# Side chains at the interface of a minibinder and a DUF2325 protein

A tyrosine stands out from one helix of the target, a DUF2325 domain-containing protein from Campylobacterota. Around it lie a histidine, a methionine, positively charged lysines and a neighbouring strand, which together make up the site for a helical minibinder of 73 residues.

Target sequence: MSVLVIGGDNINPIKSVLNSLGVEDILHWDARNKNSVTKKKLPDNLSCVLLLTNFLNHNAMYKFKNEAKKKNIPFVCATRNENSVLCAFCEKFGLDKDCPRKVF

Starting binder sequence: SGMEDYFSDRTLEVVMDVVDEVLESGEKLTLDEGAEKVFELVKKRVKDEKYRKLAKRLIREFLEGIGWEKINN

Every structure and binding outcome here is computed, and none comes from a measurement.

In the starting model, the binder's first helix lies across the site. Its Asp9 and Glu13 form hydrogen bonds along the target's strand and adjoining loops, Leu12 and Met16 meet hydrophobic side chains, and Asp17, Asp20 and Glu24 pair with target lysines. From the binder's third helix, Phe62 and Ile66 rest against target Tyr62.

All substitutions are in the binder. Each variant is built on and compared with the baseline, meaning the best design so far, which is initially the starting binder.

## 1. Leu23Glu

Does Leu23Glu leave the target bound more firmly than the baseline does? No, less firmly, according to the prediction. Binder Leu23, on the first helix, only grazes target Tyr62, and with glutamate there the complex cannot be modelled reliably. A charge may be unwelcome beside the aromatic ring, especially with the binder's acidic Asp20 and Glu24 nearby. Leucine stays.

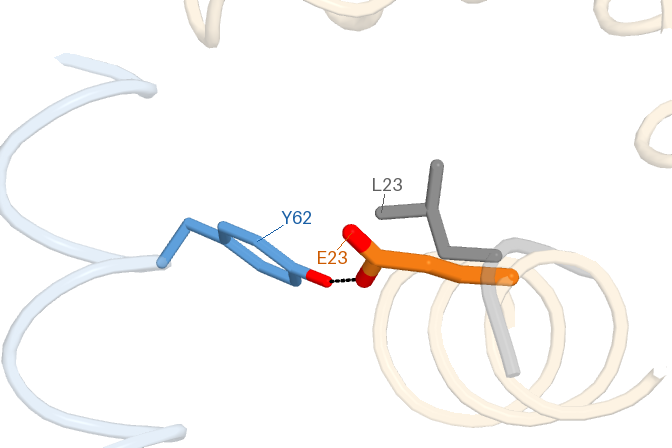
Leu23Glu beside target Tyr62, with the old side chain gray, the new one orange and target residues blue. The close-ups each come from a single predicted structure, whose polar contacts are dashed; the text goes by what most predictions agree on, which may be fewer bonds.

## 2. Leu12Phe+Glu13Asp

What would you expect from Leu12Phe+Glu13Asp? Expect weaker binding. In the baseline, binder Leu12 rests on target Met61, while binder Glu13 lies against target Val76 and Cys77 and hydrogen-bonds to the latter's backbone. The variant finds no dependable placement. Phenylalanine may be too bulky, or aspartate too short to reach the strand, but their effects cannot be separated. Neither is kept.

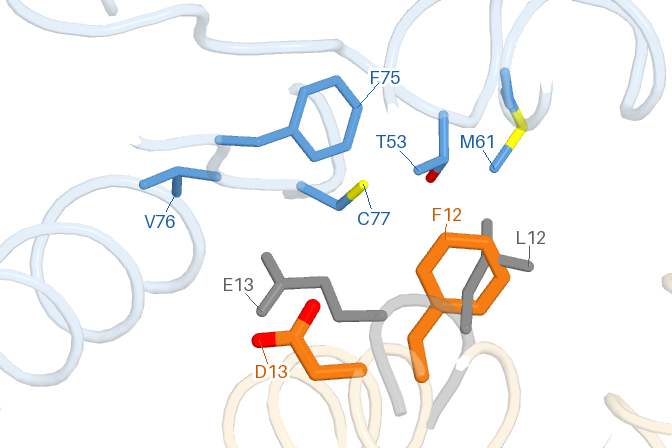
Leu12Phe+Glu13Asp with target Met61, Phe75, Val76 and Cys77.

## 3. Val46Met+Ile66Gln

Could Val46Met+Ile66Gln cost the binder some of its grip? Yes, the predicted grip loosens, and the binding geometry becomes uncertain. Binder Val46 sits in a loop without lasting target contact, whereas Ile66 leans on target Tyr62. Placing a polar amide against that ring is the likelier cause, although the pair does not isolate it. The baseline stands.

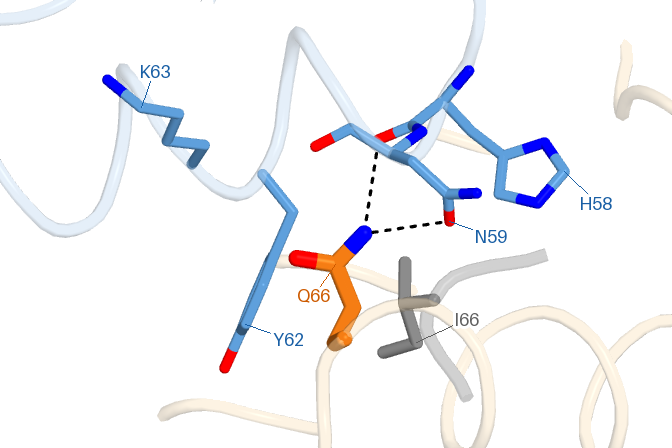
Ile66Gln with target His58, Asn59, Tyr62 and Lys63.

## 4. Met16Trp

Would the Met16Trp variant bind better or worse than the baseline? Worse, the model predicts. Binder Met16 nestles among target Met61, Tyr62, Lys65 and Phe75, and tryptophan yields no trustworthy arrangement. Both residues are hydrophobic, so shape probably matters: a slim, flexible chain can fit where a rigid double ring cannot. Methionine stays.

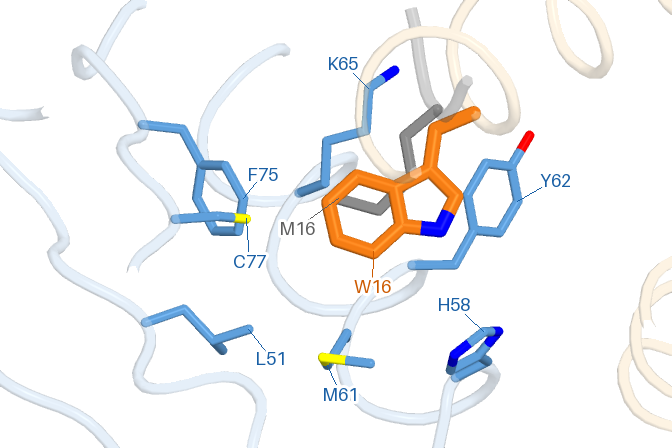
Met16Trp among target residues including Met61, Tyr62, Lys65 and Phe75.

## 5. Val46Tyr

Does Val46Tyr leave the binder's affinity intact? Yes, predicted affinity is about the same. Neither side chain engages the target steadily from this loop. Elsewhere, binder Lys50 meets target Phe104 and binder Ile66 reaches target His58, with no evident benefit. The substitution is not carried forward.

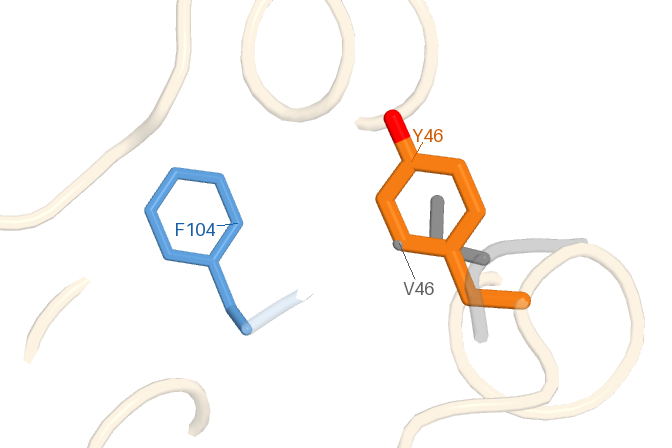
Val46Tyr with target Phe104.

## 6. Val14Ile

With Val14Ile, is binding tightened or loosened? Seemingly neither, as modelled. This first-helix position makes no persistent target contact with either residue. Binder Ser8 and Tyr51 pick up contact with target Phe104, while binder Asp9 loses its hydrogen bond to target Ser84. Valine remains.

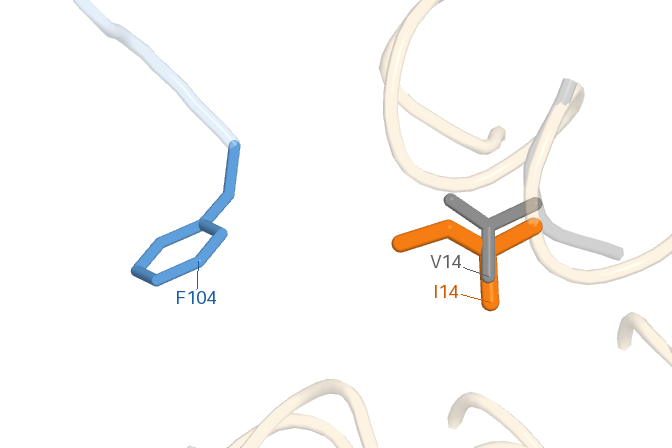
Val14Ile with target Phe104.

## 7. Ile66Leu

Is the target held more firmly after Ile66Leu? No, the computed hold is weaker. Binder Ile66 sits against target Tyr62, but the leucine variant has no reliable placement to examine. Since these side chains are isomers, the position of the branch may matter, with hydrophobicity alone being insufficient. Isoleucine is retained.

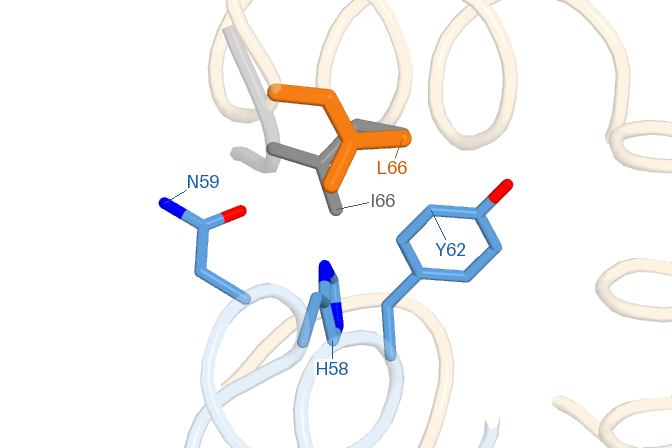
Ile66Leu with target His58, Asn59 and Tyr62.

## 8. Phe7Tyr

What should happen if Phe7Tyr is applied to the binder? Expect much stronger binding. Binder Phe7, early in the first helix, has no stable partner, whereas tyrosine lies against target Lys102 and Phe104. Binder Tyr6 also gains contact with target Cys87, binder Asp9 presses against target Thr53, and binder Arg10 hydrogen-bonds to the backbone of target Cys77. The bond from binder Asp9 to target Ser84 is lost.

The added hydroxyl plausibly helps seat the ring against the target's C-terminal tail. This variant becomes the baseline.

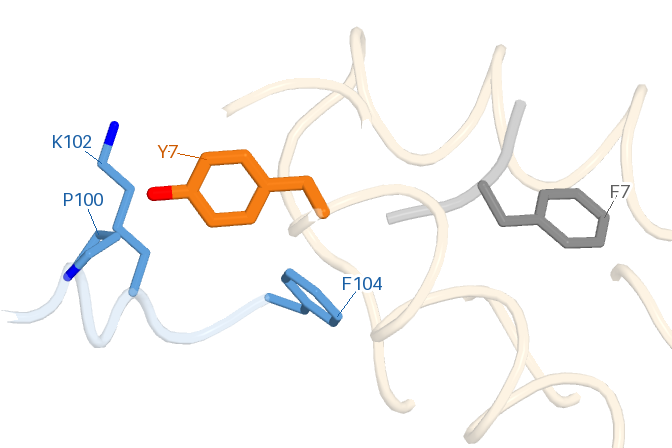
Phe7Tyr with target Pro100, Lys102 and Phe104, the old binder superimposed on the new pose.

## 9. Tyr7Lys

Might Tyr7Lys weaken the binder's grip? Yes, the modelled grip loosens. Lysine does not maintain the tyrosine's contacts with target Lys102 and Phe104, and binder Asp20 loses its salt bridge to target Lys65. A flexible positive chain is probably a poor substitute for a flat ring beside a tail that is itself basic. Tyrosine stays.

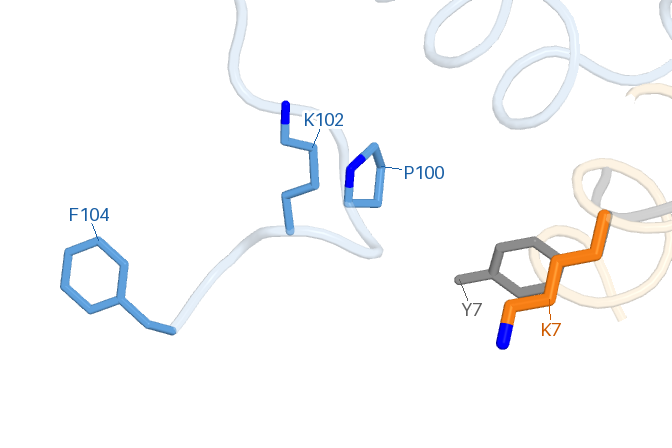
Tyr7Lys with target Pro100, Lys102 and Phe104.

## 10. Phe62Tyr

Would Phe62Tyr bind better or worse than the baseline? Better, by prediction. The binder's new tyrosine touches target His58 and Tyr62, just as phenylalanine does. Target Tyr62 gains binder Ile71 as a neighbour while losing binder Met16 and Val19, and binder Met3 reaches target Cys87.

No hydrogen bond to the target appears for the new hydroxyl, so the contacts do not clearly explain the gain. The substitution joins Phe7Tyr in the baseline.

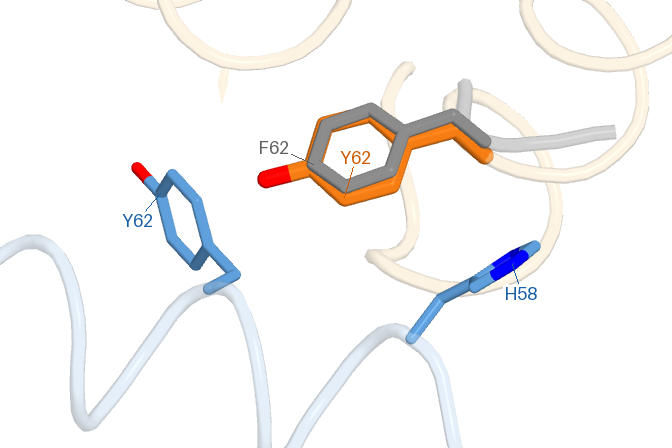
Binder Phe62Tyr with target His58 and Tyr62.

## 11. Val14Ile

Is affinity preserved when Val14Ile is made on this baseline? Yes, computed affinity is essentially unchanged. Binder Val14 now brushes target Phe104, and the larger isoleucine makes fuller contact. That extra packing apparently adds little, and valine is kept.

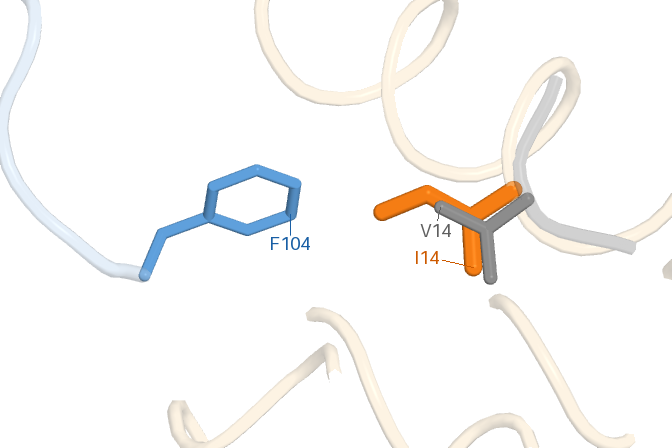
Val14Ile beside target Phe104.

## 12. Tyr7Phe

Does Tyr7Phe tighten or loosen binding? It loosens it greatly, by the look of the model. In this baseline, binder Tyr7 lies against target Lys102 and Phe104 and hydrogen-bonds to the Lys102 backbone. Phenylalanine holds none of these contacts. The binder shifts, bringing its Glu4 and Asp5 to target Asn54 and taking its Met3 away from target Cys87 and Pro100.

Only the hydroxyl is removed, which supports its role as an anchor. Tyrosine remains.

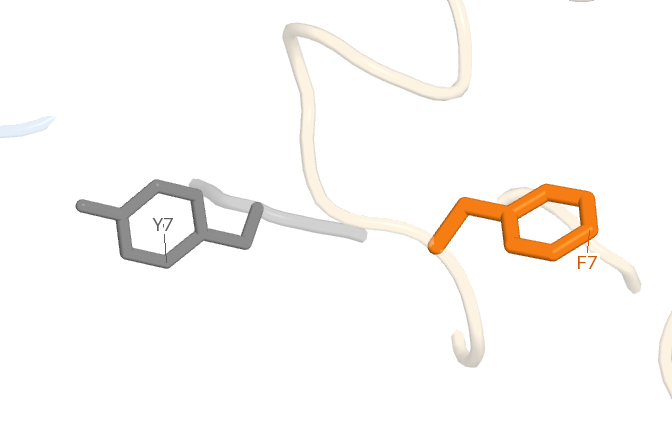
Tyr7Phe, with the old binder superimposed on the new pose and no target residue near enough to draw.

## 13. Asp5Leu

Does Asp5Leu leave the target more firmly bound? No, about as firmly, the prediction suggests. Binder Asp5, near the start of the first helix, touches target Thr79 and hydrogen-bonds to target Asn81. Leucine keeps the packing but cannot form that bond. The bond may be dispensable, or offset by a new one from the backbone of binder Gly2 to target Ser84. Aspartate stays.

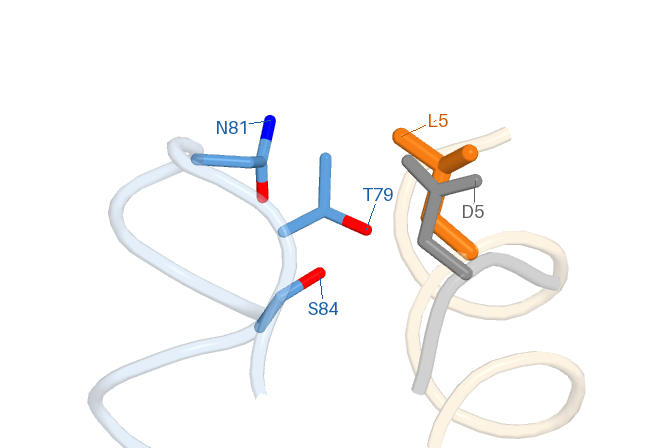
Asp5Leu with target Thr79, Asn81 and Ser84.

## 14. Gly2Ala+Val46Lys

What would you expect of Gly2Ala+Val46Lys? Expect stronger binding. Binder Gly2 skims target Asn81 and Ser84, while alanine skims target Phe104 instead. Binder Val46 touches that phenylalanine in this baseline, but lysine lets go and binder Met3 moves onto it. Binder Tyr6 gains a hydrogen bond to the backbone of target Cys87, while binder Tyr7 loses its packing against target Lys102.

Alanine may steady the first helix, and lysine may suit an exposed loop, but neither can be credited alone. Both enter the baseline.

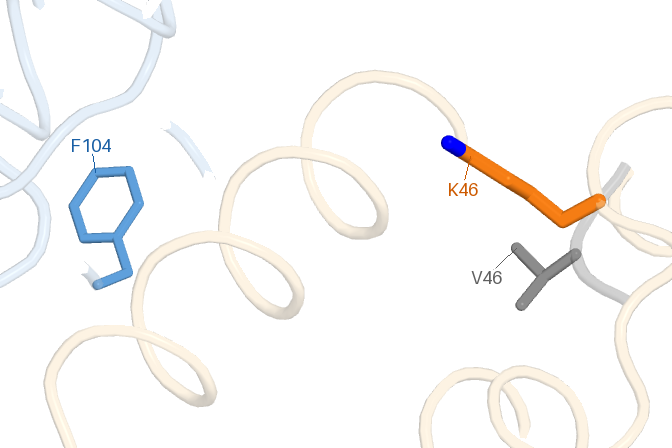
Val46Lys with target Phe104.

## 15. Glu13Leu

Could Glu13Leu cost the binder some grip? Yes, the predicted grip loosens sharply. Binder Glu13 stretches along target Phe75, Val76 and Cys77 and hydrogen-bonds to the Cys77 backbone. Leucine has no polar tip for that bond and scarcely reaches the strand. Binder Arg10 also loses its bond to the same backbone, pairing with target Glu91 instead. Reach and hydrogen bonding both appear important here, and glutamate is retained.

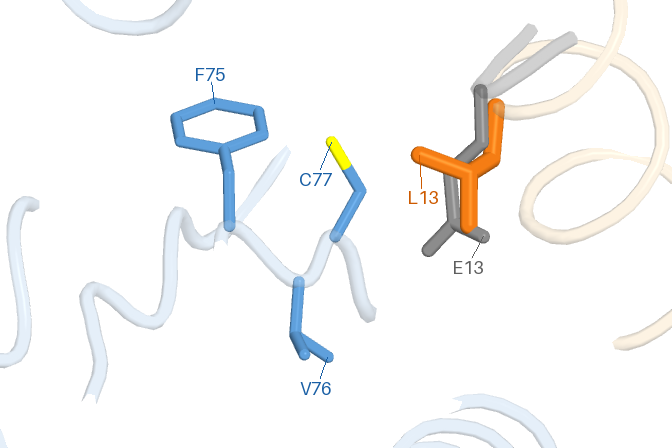
Glu13Leu with target Phe75, Val76 and Cys77.

## 16. Met3Trp

Would the Met3Trp variant bind better or worse? Neither, as modelled binding is about the same. Binder Met3 touches target Phe104, whereas tryptophan rests on target Pro100 and Arg101. The end of the helix seems to have room for bulk, exchanging one contact surface for another. Methionine is kept.

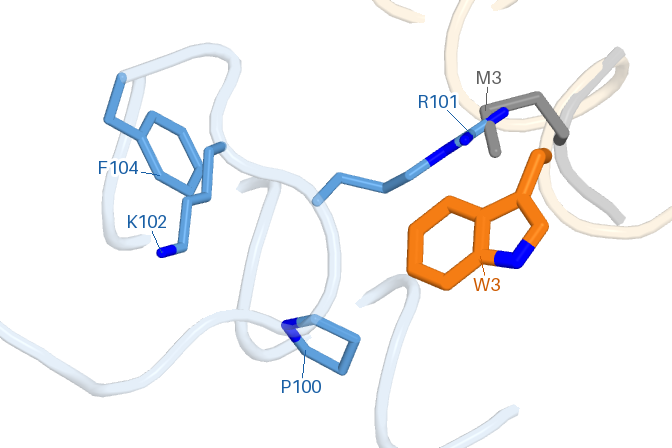
Met3Trp with target Pro100, Arg101, Lys102 and Phe104.

## 17. Asp9Ala

Does Asp9Ala leave affinity intact? No, predicted affinity drops. Alanine preserves the packing of binder Asp9 against target Cys77 and Ala78 but gives up its hydrogen bonds to target Thr53 and the Thr79 backbone. Binder Tyr6 also loses its bonds to target Cys87 and Glu91. The carboxylate probably helps hold this stretch of helix in register, and it stays.

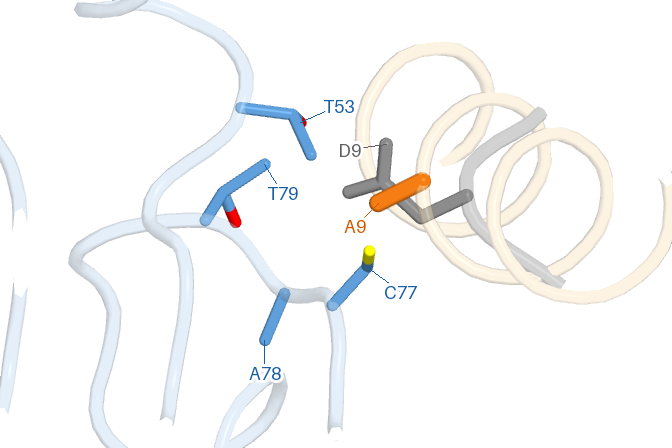
Asp9Ala with target Thr53, Cys77, Ala78 and Thr79.

## 18. Tyr6Phe

With Tyr6Phe, is binding tightened or loosened? Loosened, judging by the model. Binder Tyr6 lies against target Cys87, Ala88 and Phe104, and hydrogen-bonds to target Glu91 and the Cys87 backbone. Phenylalanine touches target Cys87 and Arg101 but has no hydroxyl to make those bonds, which likely explains the loss. The baseline is unchanged.

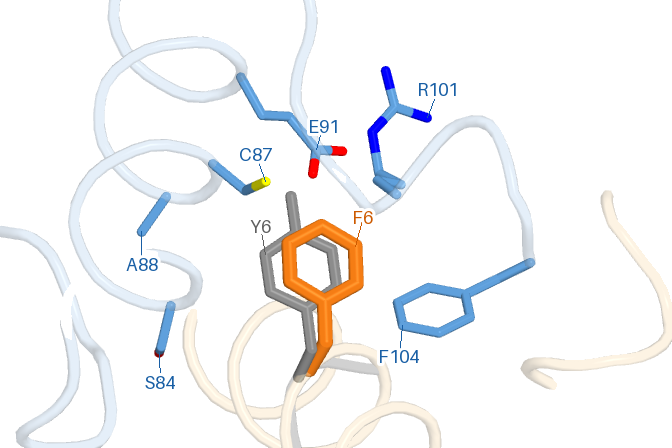
Tyr6Phe with target Cys87, Ala88, Glu91, Arg101 and Phe104.

## 19. Tyr6Trp+Ile71Trp

Does Tyr6Trp+Ile71Trp hold the target more firmly than the baseline does? No, far less firmly, by prediction. Binder Trp6 covers target Cys87, Ala88, Arg101 and Phe104 but lacks the tyrosine's hydrogen bonds. On the binder's fourth helix, Trp71 touches target Tyr62, as isoleucine does. The missing bonds echo Tyr6Phe, though bulk at either position may contribute. Neither substitution is kept.

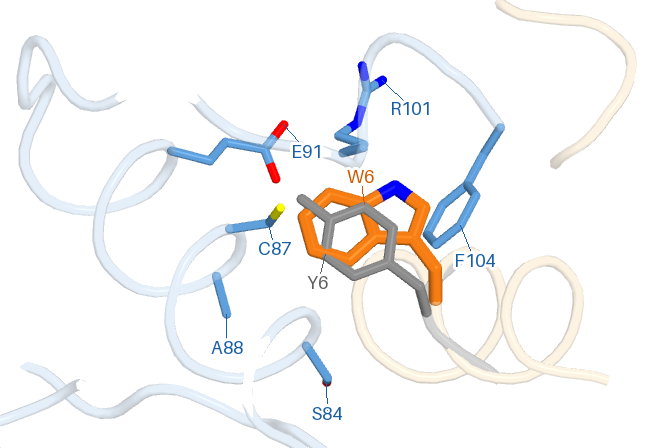
Tyr6Trp with target Cys87, Ala88, Glu91, Arg101 and Phe104.

## The resulting design

The best design overall is variant 14, which carries Gly2Ala+Phe7Tyr+Val46Lys+Phe62Tyr. It is predicted to bind far better than the starting binder, and its interface is modelled with confidence.

Final binder sequence: SAMEDYYSDRTLEVVMDVVDEVLESGEKLTLDEGAEKVFELVKKRKKDEKYRKLAKRLIREYLEGIGWEKINN

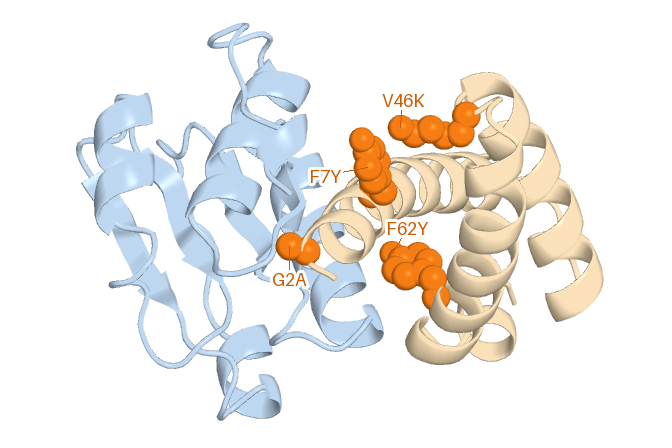
The whole final complex, with the target pale blue, the binder pale orange and side chains that differ from the start shown as orange spheres.

## What this target wants from a binder

The predictions favor well-placed polar groups along the binder's first helix: aspartate at 9 and glutamate at 13 for the target's strand and adjoining loops, and tyrosine at 6 for target Cys87 and Glu91. They also strongly favor tyrosine over phenylalanine at binder position 7, although that residue's contacts with the target's tail vary between models and are not evident in the final one.

Against the target's helix, the favored binder has Leu12 and a flexible Met16 beside target Met61, and surrounds target Tyr62 with its own Leu23, Tyr62, Ile66 and Ile71. Binder Leu12 and Ile71 are changed only in paired substitutions, so their individual needs are less certain. Binder Asp17, Asp20 and Glu24 complement target Lys65 and Lys69, though no variant tests them.

Binder positions 3, 5, 14 and 46 appear more tolerant. The predictions argue against removing the hydroxyl at 6 or 7, replacing the acids at 9 or 13 with nonpolar residues, putting lysine at 7 or glutamate at 23, crowding 16 with a large ring, or exchanging isoleucine at 66 even for leucine.